Designing a minibinder against a Sphingomonadales nucleotidyl transferase domain protein

Target sequence: MTRILEVFGFGSFFRGAKDAKDIDILLIHQSSDPASCRFAIECKAHFQHHLPNVDVVMLSKTEEAQKQFIAKSGALGLGTIASKDSRMQVSNMARLIIRRNEITTEVPSC

Starting binder sequence: NSERERELEELKDALEMLARNYRKQGILKKDDEESRRRVVRAILEIIREGFPEFYEFFSEEIIRIILKKTIAKLLN

Backbone model:
Amino acid sequence: MTRILEVFGFGSFFRGAKDAKDIDILLIHQSSDPASCRFAIECKAHFQHHLPNVDVVMLSKTEEAQKQFIAKSGALGLGTIASKDSRMQVSNMARLIIRRNEITTEVPSC
Amino acid sequence: NSERERELEELKDALEMLARNYRKQGILKKDDEESRRRVVRAILEIIREGFPEFYEFFSEEIIRIILKKTIAKLLN
């Protein structure tokens, strides 16, 4: 009964672009049944609540295998969200996304 | 109303995700009007049972219109 959503970041924000304002998120849901689709949609809404400029792409595992979006976009794995505590897990992940960007967009010291 | 706009986005997401699944299965076919009618009926049933909250914001006729547009876009 516990569903898992895999979360990836892609696009210029995650590549460290200084002026990137849109946060591009990929959600991979395990199956295409209505309950799995609802879980992905709910998590998208949670991300939108915590990240005001977020664009979310949702694919099933099967669709990702066919499209290879992760490889083609160079998407970074950000972790997983479980259905049990999805609200809190998304909130925590959103905070880490913002902190990571602050670190990544700084010029590395040599 | 920002709540209604958010519900519209979620409705479009659900309709697209369900329609993509029927296309992947070969059930939804571009040149088969009967397959389109069957899929529209099936998805509306799924929305009614699995996403009943959409009916608080949209009539079934509106949902059907959006679904037909979603399917047309998907099959292009």

The target was a polymerase nucleotidyl transferase domain-containing protein from Sphingomonadales, or possibly one domain of it, and the binder was a helical design of 76 residues. On the target, the site took in a helical stretch from Pro34 to Gln48, the strand residues His29, Met58 and Leu59, Ser32 in a loop, and another helical stretch bearing Thr62, Glu63 and Gln66.

Nothing was measured in a lab: every structure and every outcome here was computed. Each mutation was made in the binder, on the best design so far, which we will call the incumbent, and was judged against it.

1. E9M replaced Glu9 in the binder's first helix, which formed a salt bridge with target Lys44 and a hydrogen bond with target Gln48. The mutation was expected to hurt. The mutant could not be placed reliably on the target, plausibly because methionine lacks the carboxylate that made both interactions.

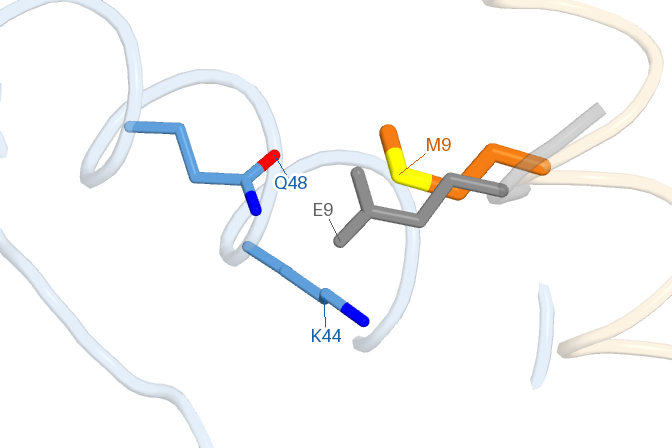
E9M is shown with the old side chain in gray, the new one in orange, and target Lys44 and Gln48 in blue. Each close-up shows one of several predicted models, with close polar atoms joined by dashes; the text counts only contacts that most of the models share.

2. F51Q changed a binder loop residue, Phe51, that rested against target Pro34 and Arg38. It was predicted to be severely damaging. No dependable binding arrangement emerged, which suggested that a polar amide could not stand in for a broad, nonpolar ring.

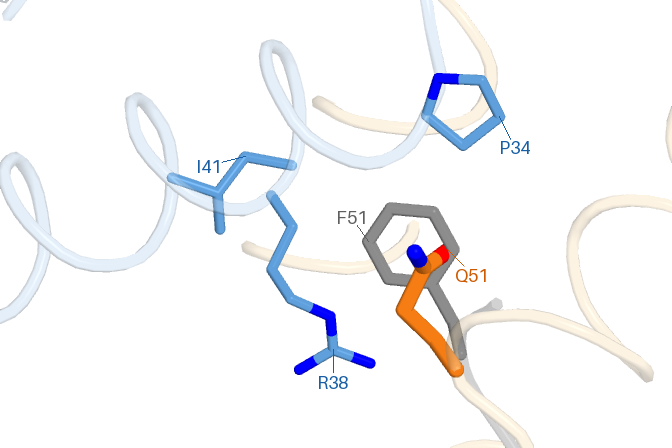
F51Q is overlaid on the earlier design's pose, beside target Pro34, Arg38 and Ile41.

3. D13Q altered Asp13 in the first binder helix, which lay against target Ile41 and Met58 and paired with target Lys44. The calculation strongly disfavored it. The mutant's placement was uncertain, and losing the negative charge opposite the lysine may have contributed.

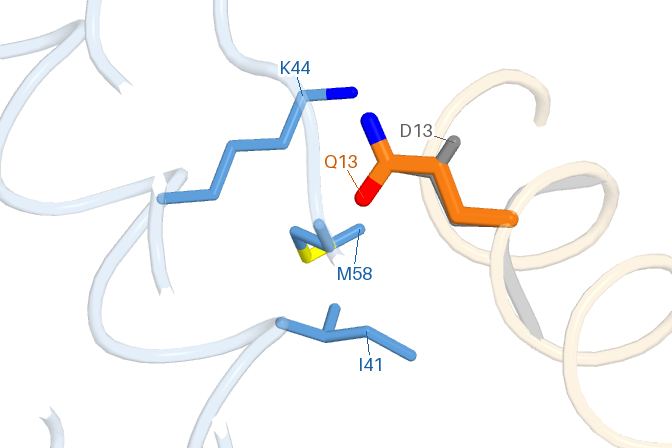
D13Q is superimposed on the earlier design's pose, with target Ile41, Lys44 and Met58.

4. K24L exchanged Lys24, farther along the same binder helix, which touched target Thr62. The mutant was expected to be a much stronger binder and became the incumbent. Leucine touched the same threonine, so the gain probably came from covering it with a nonpolar side chain, without the cost of drawing a charge partly out of water.

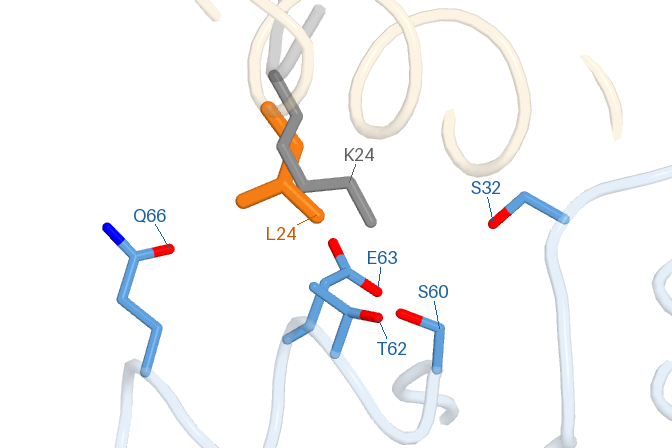
K24L appears among target Ser32, Ser60, Thr62, Glu63 and Gln66.

5. F51T returned to the binder's loop phenylalanine, which sat against target Pro34 and Arg38. It was predicted to impair binding greatly, and it yielded no trustworthy complex. Like glutamine, threonine presumably offered too little nonpolar surface to the proline ring and the arginine's long side chain.

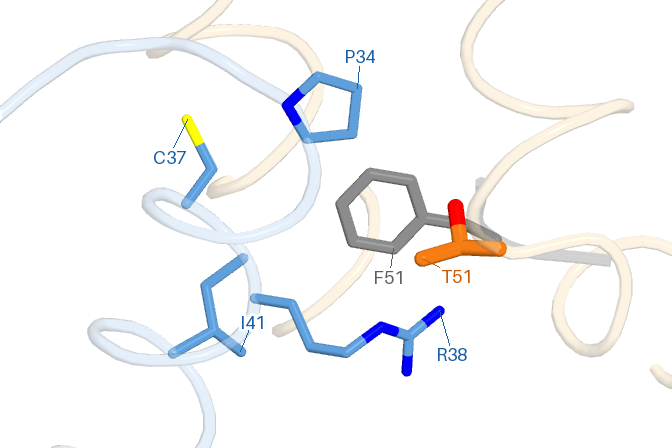
F51T is laid over the earlier design's pose, near target Pro34, Cys37, Arg38 and Ile41.

6. D13E lengthened binder Asp13, the partner of target Lys44 and neighbor of target Ile41 and Met58, by one methylene group. This was expected to hurt badly, and the binding geometry was left in doubt. Charge alone was evidently not enough: glutamate and glutamine are both longer than aspartate, so this spot probably needed a short reach.

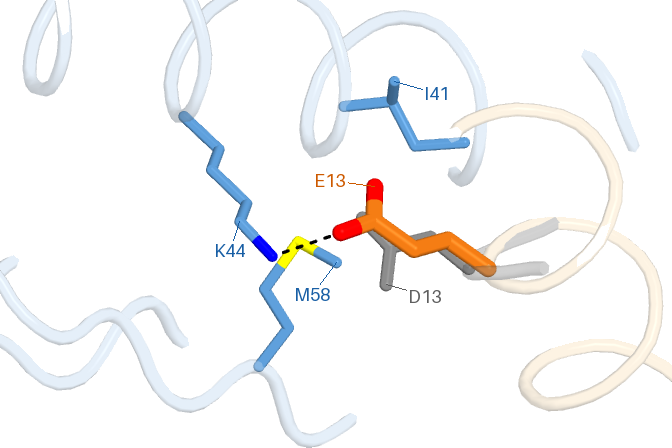
D13E is drawn with target Ile41, Lys44 and Met58.

7. L24Q put an amide in place of binder Leu24, which leaned on target Thr62. The mutant was expected to be a much weaker binder. Yet glutamine made hydrogen bonds to target Thr62, including its backbone, and to target Gln66, while lying against Thr62 and Glu63. Those bonds may not have repaid the loss of bonds to water, which would fit leucine outdoing both glutamine and lysine.

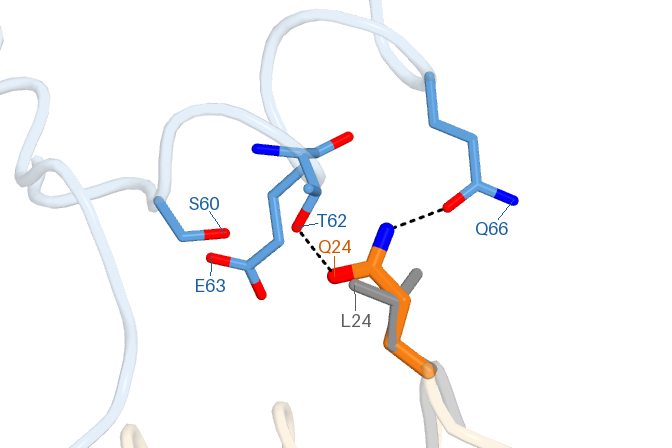
L24Q is seen beside target Ser60, Thr62, Glu63 and Gln66.

8. L18F enlarged Leu18 in the first binder helix, which only grazed target Ser32 and Cys37. It was disfavored by the calculation. The ring settled against target Pro34 and Cys37, and binder Asn21 gained a hydrogen bond to target Ser32, so the contacts did not explain the loss.

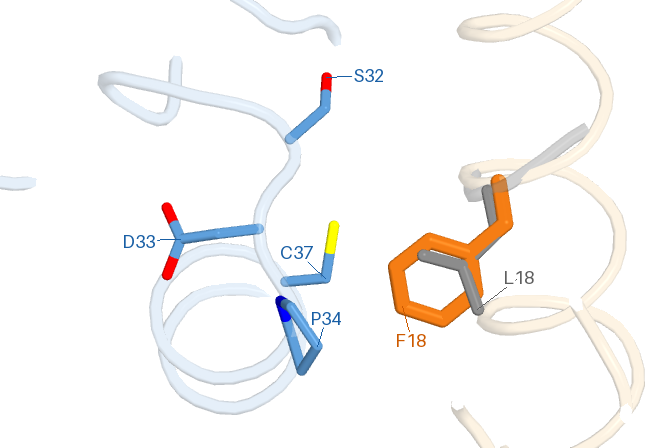
L18F is shown near target Ser32, Asp33, Pro34 and Cys37.

9. R20Y replaced Arg20 in the first binder helix, which hydrogen-bonded to the backbone of target Met58 and lay along target Glu63 in a salt bridge. It was predicted to be highly damaging. No clear docking arrangement remained, probably because neutral tyrosine could not reproduce arginine's combination of positive charge and hydrogen bond donors.

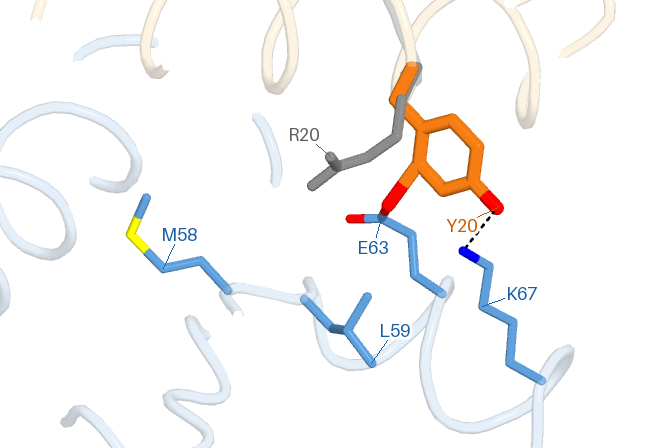
R20Y appears with target Met58, Leu59, Glu63 and Lys67.

10. Q25K changed Gln25, a residue of the first binder helix with no lasting contact to the target. It was predicted to improve binding and was carried forward with K24L in the new incumbent. Lysine made no persistent contact either. A longer-range electrostatic effect was possible, but the contacts offered no explanation.

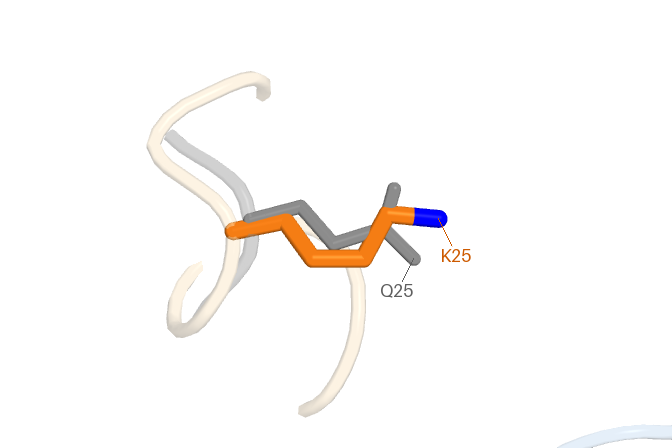
Q25K is shown with no target residue near enough to draw.

11. E10A trimmed Glu10 in the first binder helix, which rested on target Ile41. It was predicted to be tolerated, with about the same result, and the incumbent stayed. Alanine only brushed the isoleucine, suggesting that the glutamate's contact had contributed little.

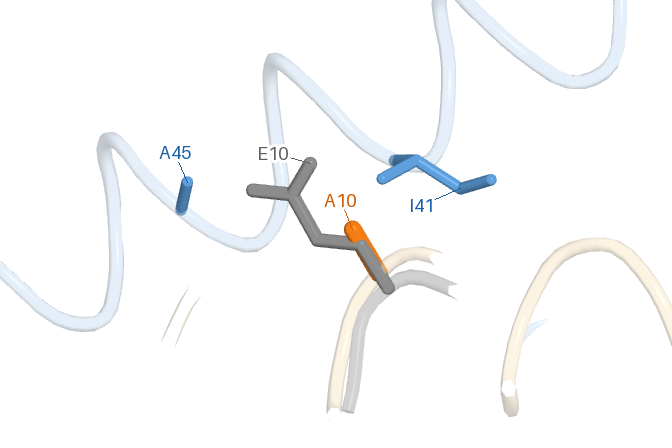
E10A is drawn beside target Ile41 and Ala45.

12. E9K reversed the charge of binder Glu9, which engaged target Lys44 and Gln48. The prediction was that it would impair binding. The new lysine found no stable partner on the target, and together with the methionine result, this pointed to the loss of the carboxylate as the likely cause.

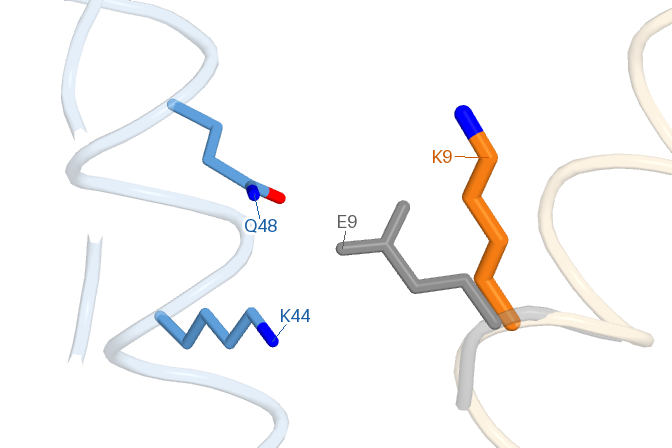
E9K is seen with target Lys44 and Gln48.

13. A19G removed the methyl group of Ala19 in the first binder helix, which had no regular contact with the target. It was expected neither to help nor to hurt, and was not kept. Glycine also stayed out of steady contact, and although it often loosens helices, no such cost showed here.

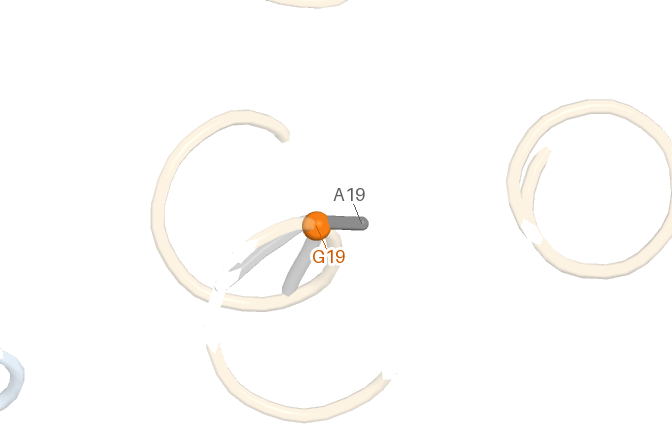
A19G appears without target residues, none being close enough to draw.

14. R20Y was tried again, now on the incumbent carrying Q25K, removing the arginine that held the target's Met58 backbone and Glu63. The calculation again strongly disfavored it. The complex was once more ill-defined, so the added lysine at binder position 25 apparently could not make up for the arginine.

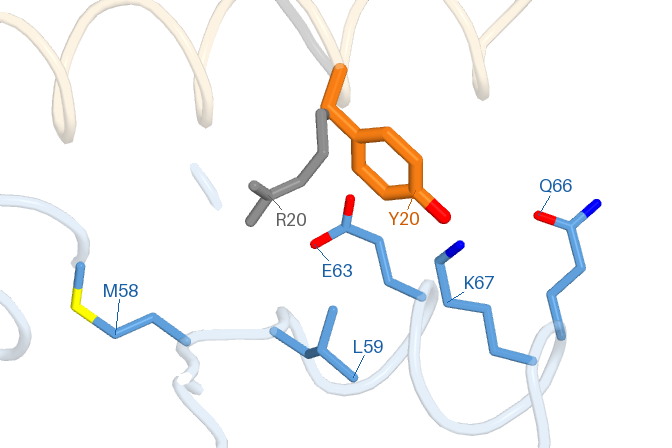
R20Y is overlaid on the earlier design's pose, with target Met58, Leu59, Glu63, Gln66 and Lys67.

15. I62S changed Ile62 in the binder's fourth helix, which made no sustained contact with the target. It was predicted to be tolerated but brought no clear gain, so the incumbent stood. Serine did not engage the target either, which probably explained the indifference.

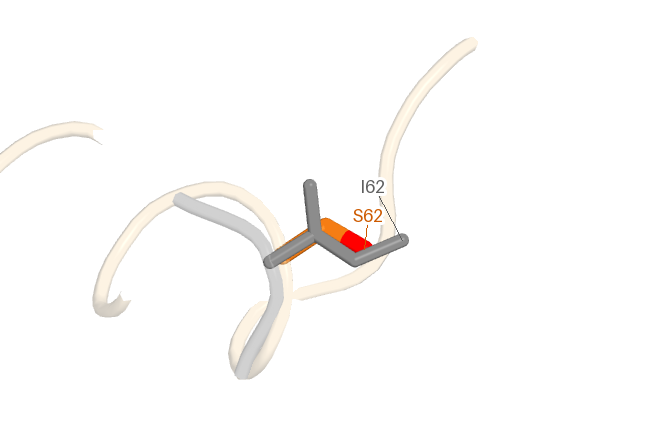
I62S is shown with no target residue within drawing distance.

16. E10Y put an aromatic ring in place of binder Glu10, which touched target Ile41. This mutant was expected to be a weaker binder. Tyrosine reached both Ile41 and Ala45 of the target, so lost contact was not an obvious cause. Since alanine had been tolerated, the ring's bulk may have been the problem.

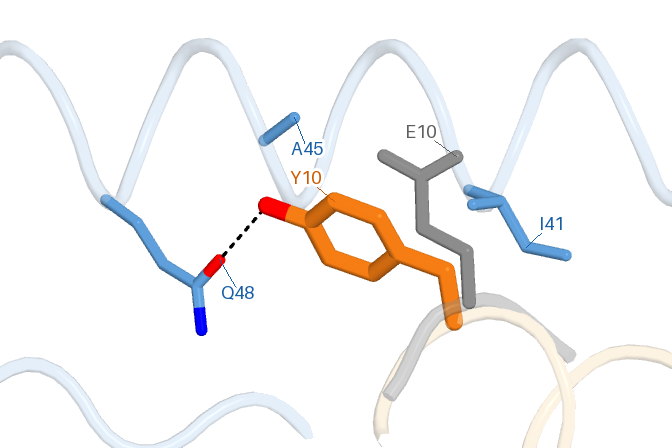
E10Y is drawn near target Ile41, Ala45 and Gln48.

17. R20H substituted histidine for binder Arg20, the link to the target's Met58 backbone and Glu63. It was expected to hurt greatly, and the mutant had no reliable position on the target. Histidine is shorter and mostly uncharged, so, like tyrosine, it probably could not serve both partners.

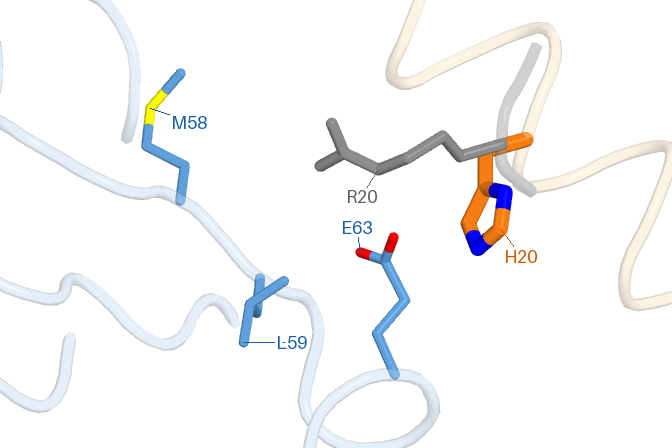
R20H appears beside target Met58, Leu59 and Glu63.

The best design overall was K24L+Q25K. Its interface was modelled with confidence, and it was expected to be a much stronger binder than the starting design.

Final binder sequence: NSERERELEELKDALEMLARNYRLKGILKKDDEESRRRVVRAILEIIREGFPEFYEFFSEEIIRIILKKTIAKLLN

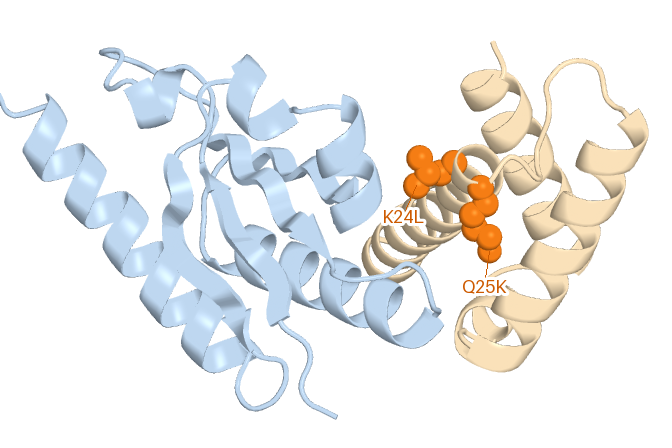
The whole final complex is shown with the target in pale blue, the binder in pale orange, and the side chains changed by K24L+Q25K as orange spheres.

So what did this target want from a binder? Along the binder's first helix, the predictions favored glutamate at 9 and the short aspartate at 13, both facing target Lys44, and arginine at 20 for the target's Met58 backbone and Glu63. They favored nonpolar leucine at 24 against target Thr62 and, for unclear reasons, lysine at 25. In the binder's loop, they favored phenylalanine at 51 against target Pro34 and Arg38. Binder Met17, Asn21, Ile46, Gly50 and Glu53 completed the modelled interface, but were never varied.

The predictions accepted smaller residues at binder positions 10, 19 and 62. They argued against removing the paired charges at 9, 13 and 20, lengthening residue 13, placing polar side chains at 24 or 51, and adding aromatic bulk at 10 or 18, even where a mutation brought extra contacts.